The target is Replication factor A protein 3 from the yeast Pichia, the small subunit of a complex that binds single-stranded DNA. The sequence used here may cover just one domain.

Target sequence: MESIRVDATLLQQFIGHTVRIIAQVKQVTGNSFVAESNGTVQFTSEADTNELIQGHWYEIVGIVQKDLSIVALQWFDFGENFNASAATKLVEVVHRLPELYYSKD

The binder is an antibody Fv, with each chain numbered sequentially rather than by an antibody scheme.

Starting heavy (VH) and light (VL) chains: VH: EVQLLESGGGLVQPGGSLRLSCAASGFTISDFNMAWVRQAPGKGLEWVSLLAVLGGLTYYADSVKGRFTISRDNSKNTLFLQMNRLRVEDTAVYFCVRNMQPGSNEPELWGRGTLVTVSS VL: DIQMTQSPSTLSASVGDRVTMTCRASQTVYFMLAWYQQKPGKAPKLLIYQASKLESGIPSRFSGSGSGTEFTLTISSLQPDDVATYYCQQRFHDDTFGLGTKVEIK

Modelled complex:
């Protein structure tokens, strides 16, 4: 599965696509959660979200919906001590050099 | 107290226009994804349009794309559907819908519908 | 472009019967599937969202299951109040509905 790293500011460009997003979980409610990735993103998951830890950073792989929420397919726990500035800069680098990192379509 | 009330339906000739209104009470319309769903007499449900909260994005069924426009007026707490170049197959009851939001406990809400009849 | 196929189109059963109807999507909609009940002259009422979650105020005899392309609505013990047409709707892309299953009492 090919996916590209984004943050909340880029979601509109990737509606219908599988993306990777690094985000800090802020609130978990049932099978939904809210996380921060240079903007607030709402997620829904088929899987139980009980393992998600509020305040932890995750890489979330999911499909962007037309309301800009994400159907989360999987996630990876990066813990509490993640550098938000580095995550933002990584997204910037990927989108400055699109020919090296992704094909849009 | 929480409700949606549609209005603006009626009889119109093919090629004509109508604007449907959906007045919301008991909640703030700009906090929710809002949709229009229609049902032709004796037929099933057909999704028509969505106005998403984030980005103010609008989406349309292929059957109405280019002819219908969804919008809202936050000062009046009202959703609209502008319907242009109406066809006989657009005849239906049109429902206004407040979609459930991710992470919200607010239930999905439907209006009672307004009838649009397109006939010569 | 996602087509939703409901079966059967009409279902007749006796009060107390376990009733099962299906909804099939032309491509995966993951868990983004809703079930509605509609009685004549009324707006549809949401029963089940996200394939299996029961909406507030809906009797527990209603349950939903499935994922991907195949979904089932079950009424564990049919009641007279359950006579209605039932629609599925995918909420993944374009939010399309099935054509409905009409449930009747024999």
């Amino acid at each position: 599965m090919e996916s590209i790293r984004v943050d909340a500011t880029l979601l509109q460009q990737f509606i219908g696509h599988t993306v990777r997003i690094i985000a800090q979980v802020k609130q978990v409610t049932g099978n939904s959660f809210v996380a921060e990735s240079n903007g607030t993103v709402q997620f829904t998951s088929e899987a139980d979200t009980n393992e998600l830890i509020q305040g932890h950073w995750y890489e979330i792989v999911g499909i962007v919906q037309k309301d800009l929420s994400i159907v989360a397919l999987q996630w990876f726990d990066f813990g509490e001590n993640f550098n938000a500035s580095a995550a933002t800069k990584l997204v910037e680098v990927v989108h400055r050099l699109p020919e090296l990192y992704y094909s849009k379509d | 107290e929480v409700q949606l009330l549609e209005s603006g339906g009626g009889l119109v000739q093919p090629g004509g226009s109508l604007r449907l209104s959906c007045a919301a009470s008991g909640f703030t319309i700009s906090d929710f994804n809002m949709a229009w769903v229609r049902q032709a007499p004796g037929k099933g449900l057909e999704w028509v349009s969505l106005l998403a909260v984030l980005g103010g994005l609008t989406y349309y069924a292929d059957s109405v794309k280019g002819r219908f426009t969804i919008s809202r007026d936050n000062s009046k707490n009202t959703l609209f559907l502008q319907m242009n170049r109406l066809r006989v197959e657009d005849t239906a009851v049109y429902f206004c819908v407040r979609n459930m939001q991710p992470g919200s406990n607010e239930p999905e809400l439907w209006g009672r519908g307004t009838l649009v009849t397109v006939s010569s | 472009d996602i087509q939703m196929t409901q079966s059967p189109s009409t279902l007749s059963a006796s009060v107390g019967d376990r009733v099962t109807m299906t909804c099939r999507a032309s491509q995966t909609v993951y868990f983004m599937l809703a079930w509605y009940q509609q009685k004549p002259g009324k707006a549809p009422k949401l029963l089940i969202y996200q394939a299996s979650k029961l909406e507030s105020g809906i009797p527990s005899r209603f349950s939903g299951s499935g994922s991907g392309t195949e979904f089932t609505l079950t009424i564990s013990s049919l009641q007279p109040d359950d006579v209605a047409t039932y629609y599925c709707q995918q909420r993944f892309h374009d939010d399309t509905f099935g054509l409905g299953t009409k449930v009747e009492i024999k």

The site on the target is mostly strand, including S32, Q42, T44, I63, Q65, V71 and L73, with loop residues such as N31, E46, K66 and D67 and the helical Q12. None of these binders has been made or assayed; all structures and binding effects are predictions.

## Glutamate at light 31

What does light F31E do in CDR-L1? It is predicted to diminish binding sharply. In the starting design, the phenylalanine rests against target T44, S45, E46 and V71, whereas the variant cannot be placed reliably on the target. Glutamate removes a broad nonpolar face and probably brings a negative charge close to target E46. The starting design remains the running best.

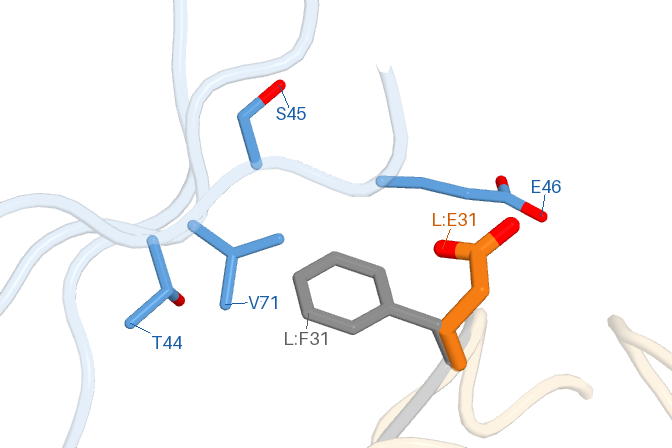
Light F31E is overlaid on the earlier pose near target T44, S45, E46 and V71, with the old side chain gray, the new one orange and target residues blue. These views use one predicted model apiece and draw its polar contacts as dashes; the text follows the consensus of the predictions, so the two can differ.

## Tyrosine at heavy 33

How does heavy N33Y fare in CDR-H1? Predicted affinity falls steeply, and the mutation is dropped. The asparagine hydrogen-bonds to target D67, while the variant has no dependable pose. Tyrosine can also donate a hydrogen bond, but its hydroxyl lies much farther from the backbone, so it may overshoot and crowd the loop.

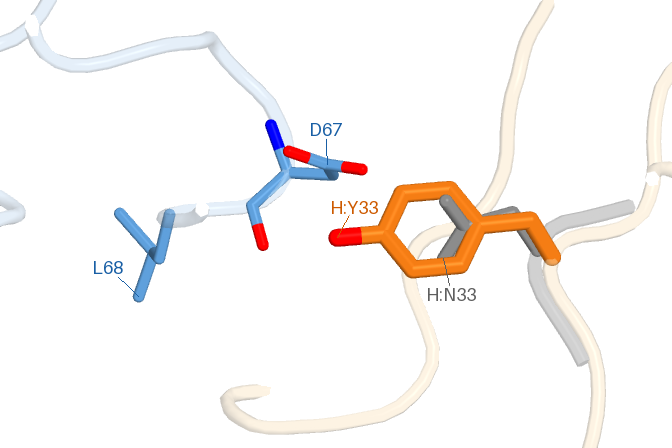
Heavy N33Y is overlaid on the earlier pose beside target D67 and L68.

## Heavy 103 and light 30

What follows from heavy G103I/light Y30W? The pair is predicted to be highly damaging and is not kept. The glycine in CDR-H3 only grazes target T29 and S32, and the tyrosine in CDR-L1 lies on target I63 and L73. With both enlarged, no convincing complex emerges. Either could be too bulky, and this step cannot tell which.

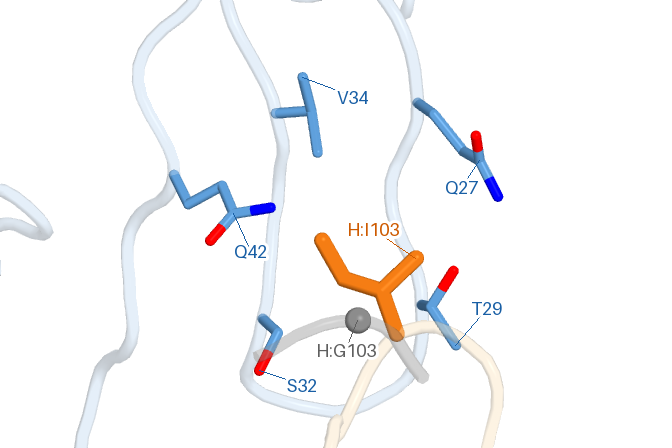
Heavy G103I is overlaid on the earlier pose near target T29, S32 and Q42.

## Asparagine at light 31

How does light F31N compare with the running best? It is expected to reduce affinity greatly, so phenylalanine stays. The ring's contacts with target T44, S45, E46 and V71 give way to an uncertain pose. Asparagine is neutral, which suggests that losing the ring is costly even without added charge.

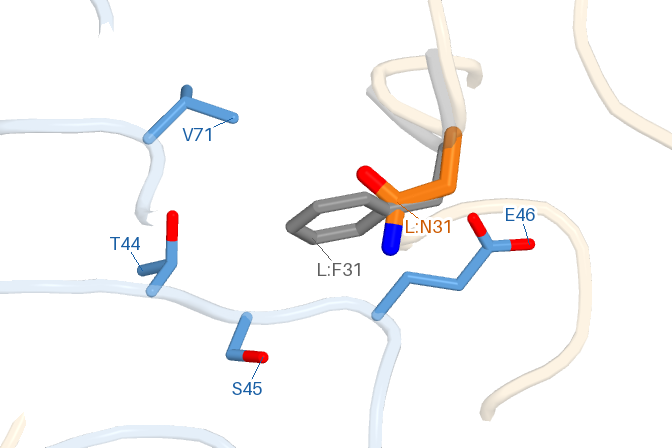
Light F31N is overlaid on the earlier pose by target T44, S45, E46 and V71.

## Histidine at heavy 57

What happens with heavy L57H in CDR-H2? Predicted affinity is far lower, and leucine is retained. It nestles against target Q12 and L68, but the histidine variant finds no reliable placement. A flat, polar ring is probably a poor substitute for a branched hydrocarbon beside the target's leucine.

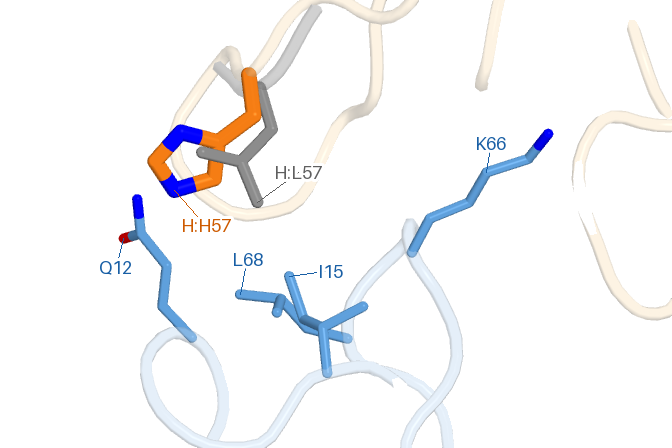
Heavy L57H is overlaid on the earlier pose near target Q12 and L68.

## Histidine at heavy 52

What is the effect of heavy A52H, also in CDR-H2? It is predicted to diminish binding severely and is set aside. Alanine's methyl group sits against target D67, and with histidine the pose becomes uncertain. Although histidine can pair with aspartate, there may be no room for a ring here.

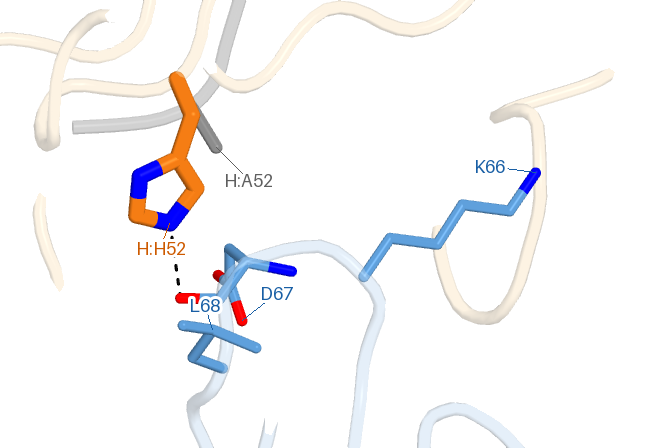
Heavy A52H is shown with target K66, D67 and L68.

## Light 31 and light 95

Where does light F31L/D95E leave the design? Predicted affinity decreases greatly, so neither mutation carries forward. Light F31 covers target T44 to E46 and V71, while light D95 in CDR-L3 just brushes target K66. The variant has no trustworthy pose. Leucine may be unable to replace a flat ring, though the longer acid at light 95 could share the blame.

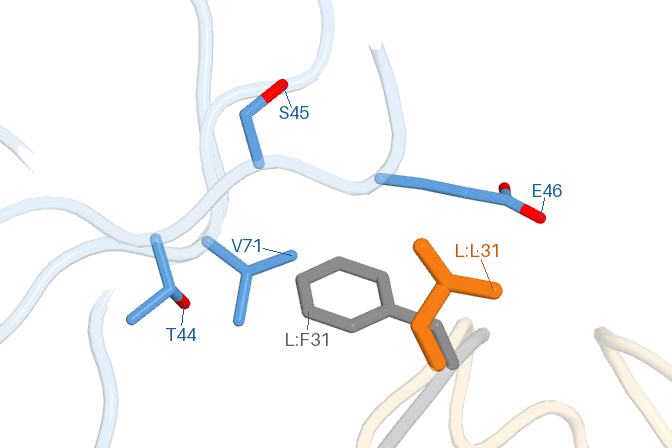
Light F31L is overlaid on the earlier pose near target T44, S45, E46 and V71.

## Heavy 59 and light 95

What comes of heavy Y59W/light D95R? The combination is expected to reduce affinity drastically and is discarded. Heavy Y59 in CDR-H2 lies along target K66 and hydrogen-bonds to its backbone, and light D95 is at the fringe of the same lysine. No reliable pose remains. Tryptophan lacks the hydroxyl and arginine could repel the lysine, so either may be responsible.

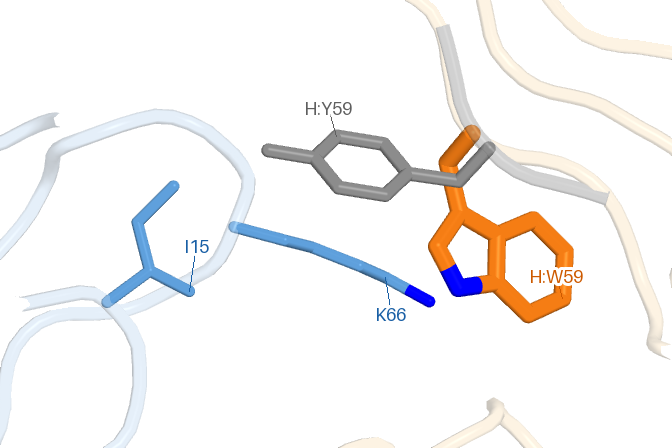
Heavy Y59W is overlaid on the earlier pose beside target I15 and K66.

## Heavy 53 and light 92

How does heavy V53H/light F92L perform? It is predicted to boost binding substantially and becomes the running best. Heavy 53, in CDR-H2, has no consistent target contact before or after. In CDR-L3, leucine keeps the phenylalanine's contacts with target I63 and V71 but loses that with Q65.

Elsewhere, heavy N33 now presses against target D67 and heavy P102 meets target Q42, while heavy L54 leaves target L68. The smaller leucine may let the Fv settle differently, or the histidine may reshape its loop. Neither mutation can be credited alone.

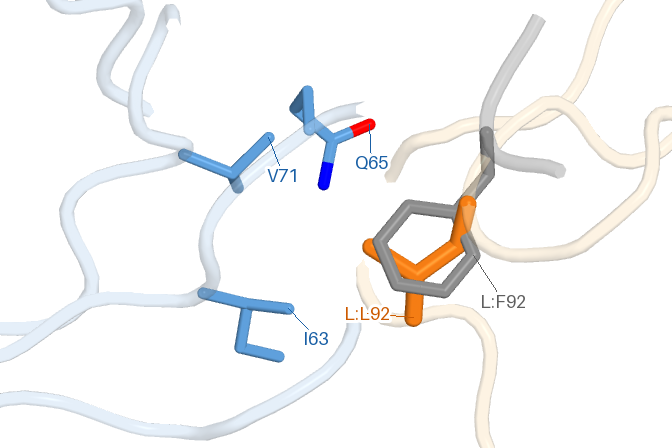
Light F92L is shown with target I63, Q65 and V71.

## Light 31 and light 92

What does light F31D/L92M do to the new running best? Predicted affinity drops a long way, and both mutations are rejected. The ring on target T44 to E46 and V71 and the leucine on target I63 and V71 are replaced, leaving no credible pose. Aspartate near target E46 is a likely culprit, given the earlier glutamate result, but methionine's effect is unresolved.

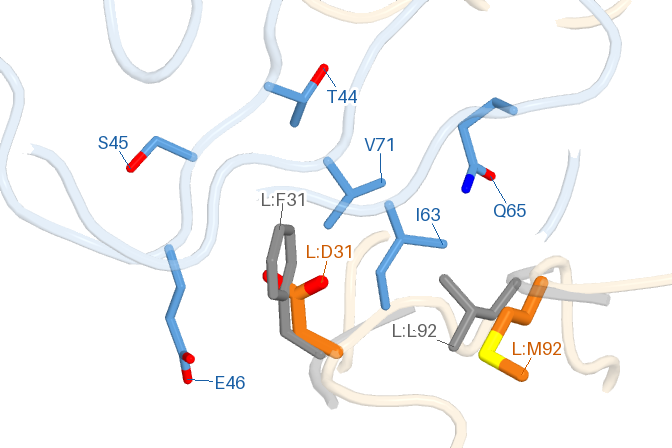
Light F31D/L92M is overlaid on the earlier pose near target T44, E46, I63 and V71.

## Asparagine at light 31, new background

How does light F31N behave alongside heavy H53 and light L92? It is again predicted to be very damaging, and the running best stands. Without the ring against target T44, S45, E46 and V71, placement is once more uncertain. The gains elsewhere apparently cannot compensate.

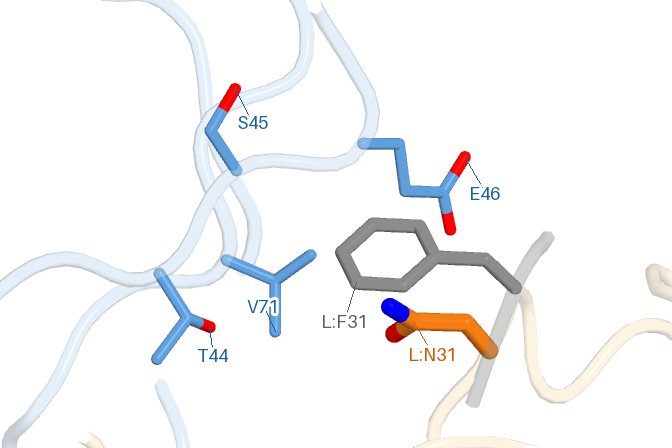
Light F31N is shown with target T44, S45, E46 and V71.

## Aspartate at heavy 102

What about heavy P102D in CDR-H3? Predicted affinity is much lower, so proline stays. Its ring leans on target Q42, whereas the aspartate variant yields no dependable complex. The mutation may loosen the loop as well as put a charge where a nonpolar surface fits.

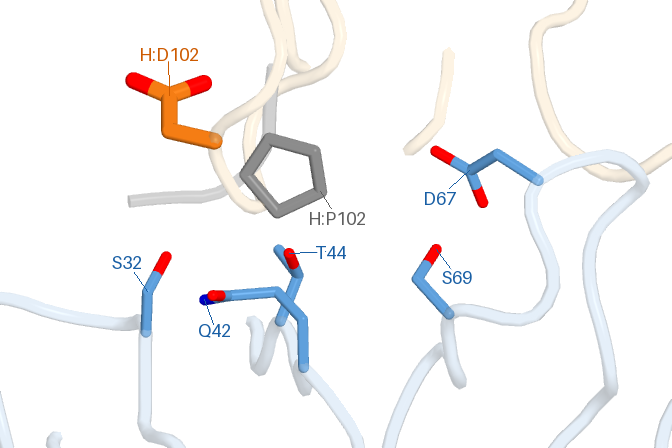
Heavy P102D is shown near target S32, Q42, T44 and D67.

## Tyrosine at light 94

How does light D94Y fare in CDR-L3? It is expected to reduce affinity and is not adopted. In the running best, the aspartate forms a salt bridge with target K66, which the tyrosine hardly reaches. Losing that charge pair is the simplest explanation.

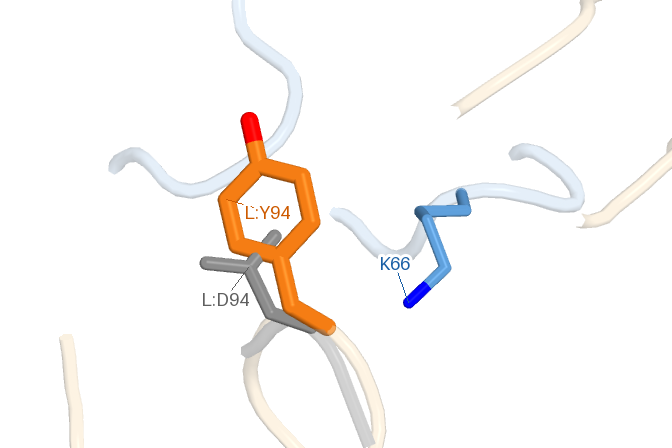
Light D94Y is shown beside target K66.

## Tyrosine at heavy 101

What does heavy Q101Y change in CDR-H3? It is predicted to be tolerated, with about the same affinity, and the running best is unchanged. Glutamine skims target D67, and tyrosine makes only glancing contact with target Q42 and D67. Neither seems close enough to contribute much.

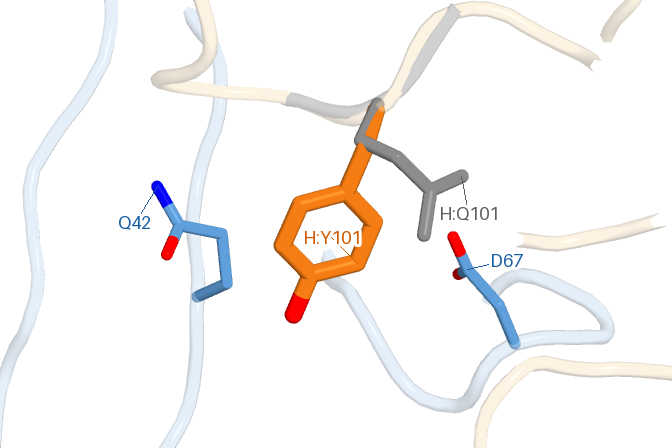
Heavy Q101Y is shown with target Q42 and D67.

## Light 50 and light 92

What is the result of light Q50E/L92F? Predicted affinity decreases, and the pair is dropped. In CDR-L2, glutamine's hydrogen bond to target N31 is exchanged for one from glutamate to target T44. The restored phenylalanine touches target I63 but loses leucine's contact with V71. This fits a preference for leucine, although the new charge could also explain the loss.

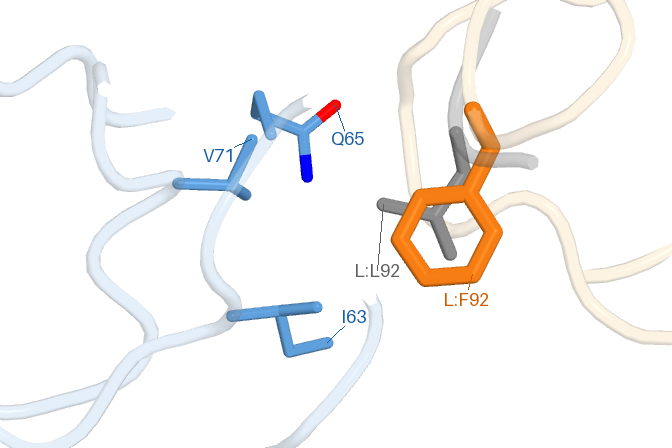
Light L92F is shown with target I63, Q65 and V71.

## Arginine at light 31

How does light F31R turn out? It is predicted to diminish binding greatly and is not kept. Arginine forms a salt bridge with target E46, lies against it, and hydrogen-bonds to the backbone of target S45 and E46. However, the ring's contacts with target T44 and V71 vanish, and heavy P102 leaves target Q42. The new polar bonds apparently cannot repay the lost packing.

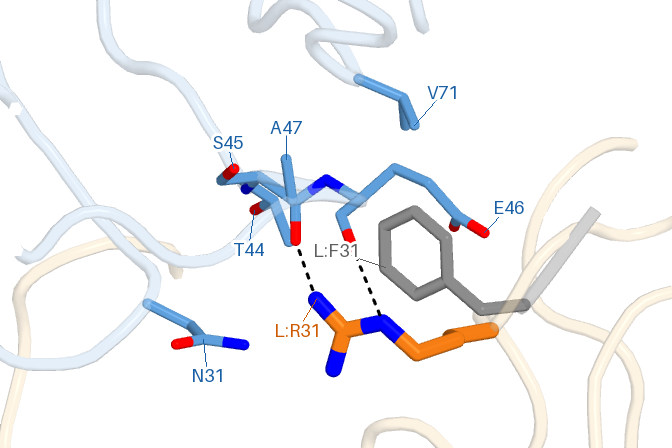
Light F31R is shown with target T44, S45, E46 and V71.

## Serine at heavy 103

What follows from heavy G103S in CDR-H3? Predicted affinity is lower, so glycine remains. In the running best, its backbone hydrogen-bonds to target S32, whereas serine bonds to target Q42 instead. Heavy P102 loses its contact with Q42, and light H93 gains a backbone hydrogen bond to target K66. Even a small side chain may displace this loop, consistent with the earlier paired mutation to isoleucine.

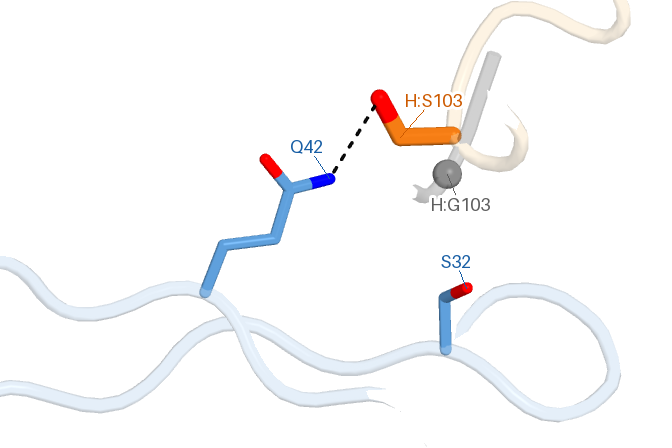
Heavy G103S is shown beside target S32 and Q42.

## Valine at light 93

What does light H93V do in CDR-L3? It is expected to enhance affinity and becomes the running best. Histidine rests on target G16. Valine keeps that contact, adds one with target K66, and makes a backbone hydrogen bond to target Q65. Its compact, branched shape probably lets the loop lie closer to the target strand.

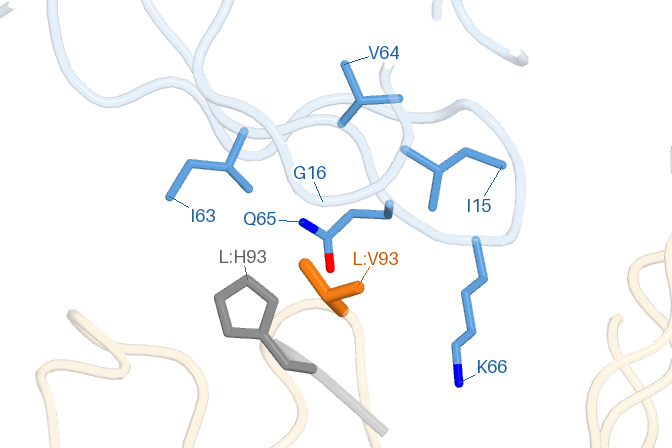
Light H93V is shown with target G16, Q65 and K66.

## What the target wants

The best design overall carries heavy V53H and light F92L/H93V. Its predicted affinity is far higher than that of the starting design, and its interface is modelled with confidence.

Final chains: VH: EVQLLESGGGLVQPGGSLRLSCAASGFTISDFNMAWVRQAPGKGLEWVSLLAHLGGLTYYADSVKGRFTISRDNSKNTLFLQMNRLRVEDTAVYFCVRNMQPGSNEPELWGRGTLVTVSS VL: DIQMTQSPSTLSASVGDRVTMTCRASQTVYFMLAWYQQKPGKAPKLLIYQASKLESGIPSRFSGSGSGTEFTLTISSLQPDDVATYYCQQRLVDDTFGLGTKVEIK

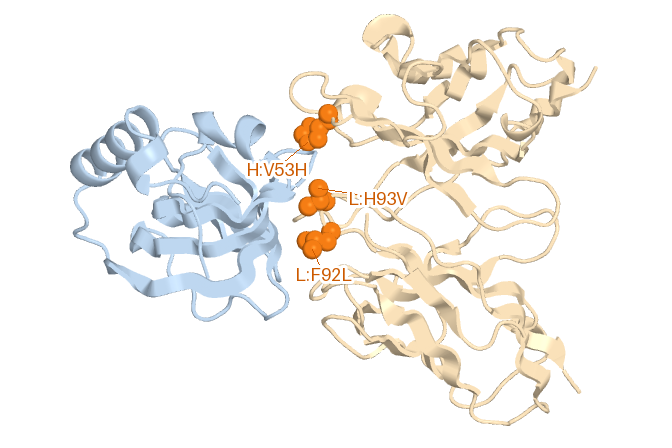
The final complex shows the target in pale blue, the binder in pale orange and the side chains that differ from the start as orange spheres.

The predictions favor a nonpolar surface over target I63, V71 and L73, supplied by light Y30, F31, M32 and L92. Phenylalanine at light 31 has the strongest support, since every variant lacking it fares far worse. Compact aliphatic residues appear to suit light 92 and 93, although leucine's benefit is never separated from that of heavy H53.

Around target K66 and D67, the predictions favor an acid at light 94, a short hydrogen-bond donor at heavy 33 and a small residue at heavy 52, with heavy Y59 and L50 against the lysine. Heavy L57 suits target Q12 and L68, while heavy P102 and G103 fit Q42 and S32. They disfavor extra bulk at heavy 33, 52 and 103, polar replacements at heavy 57 and 102, and giving up the ring at light 31, even for a salt bridge.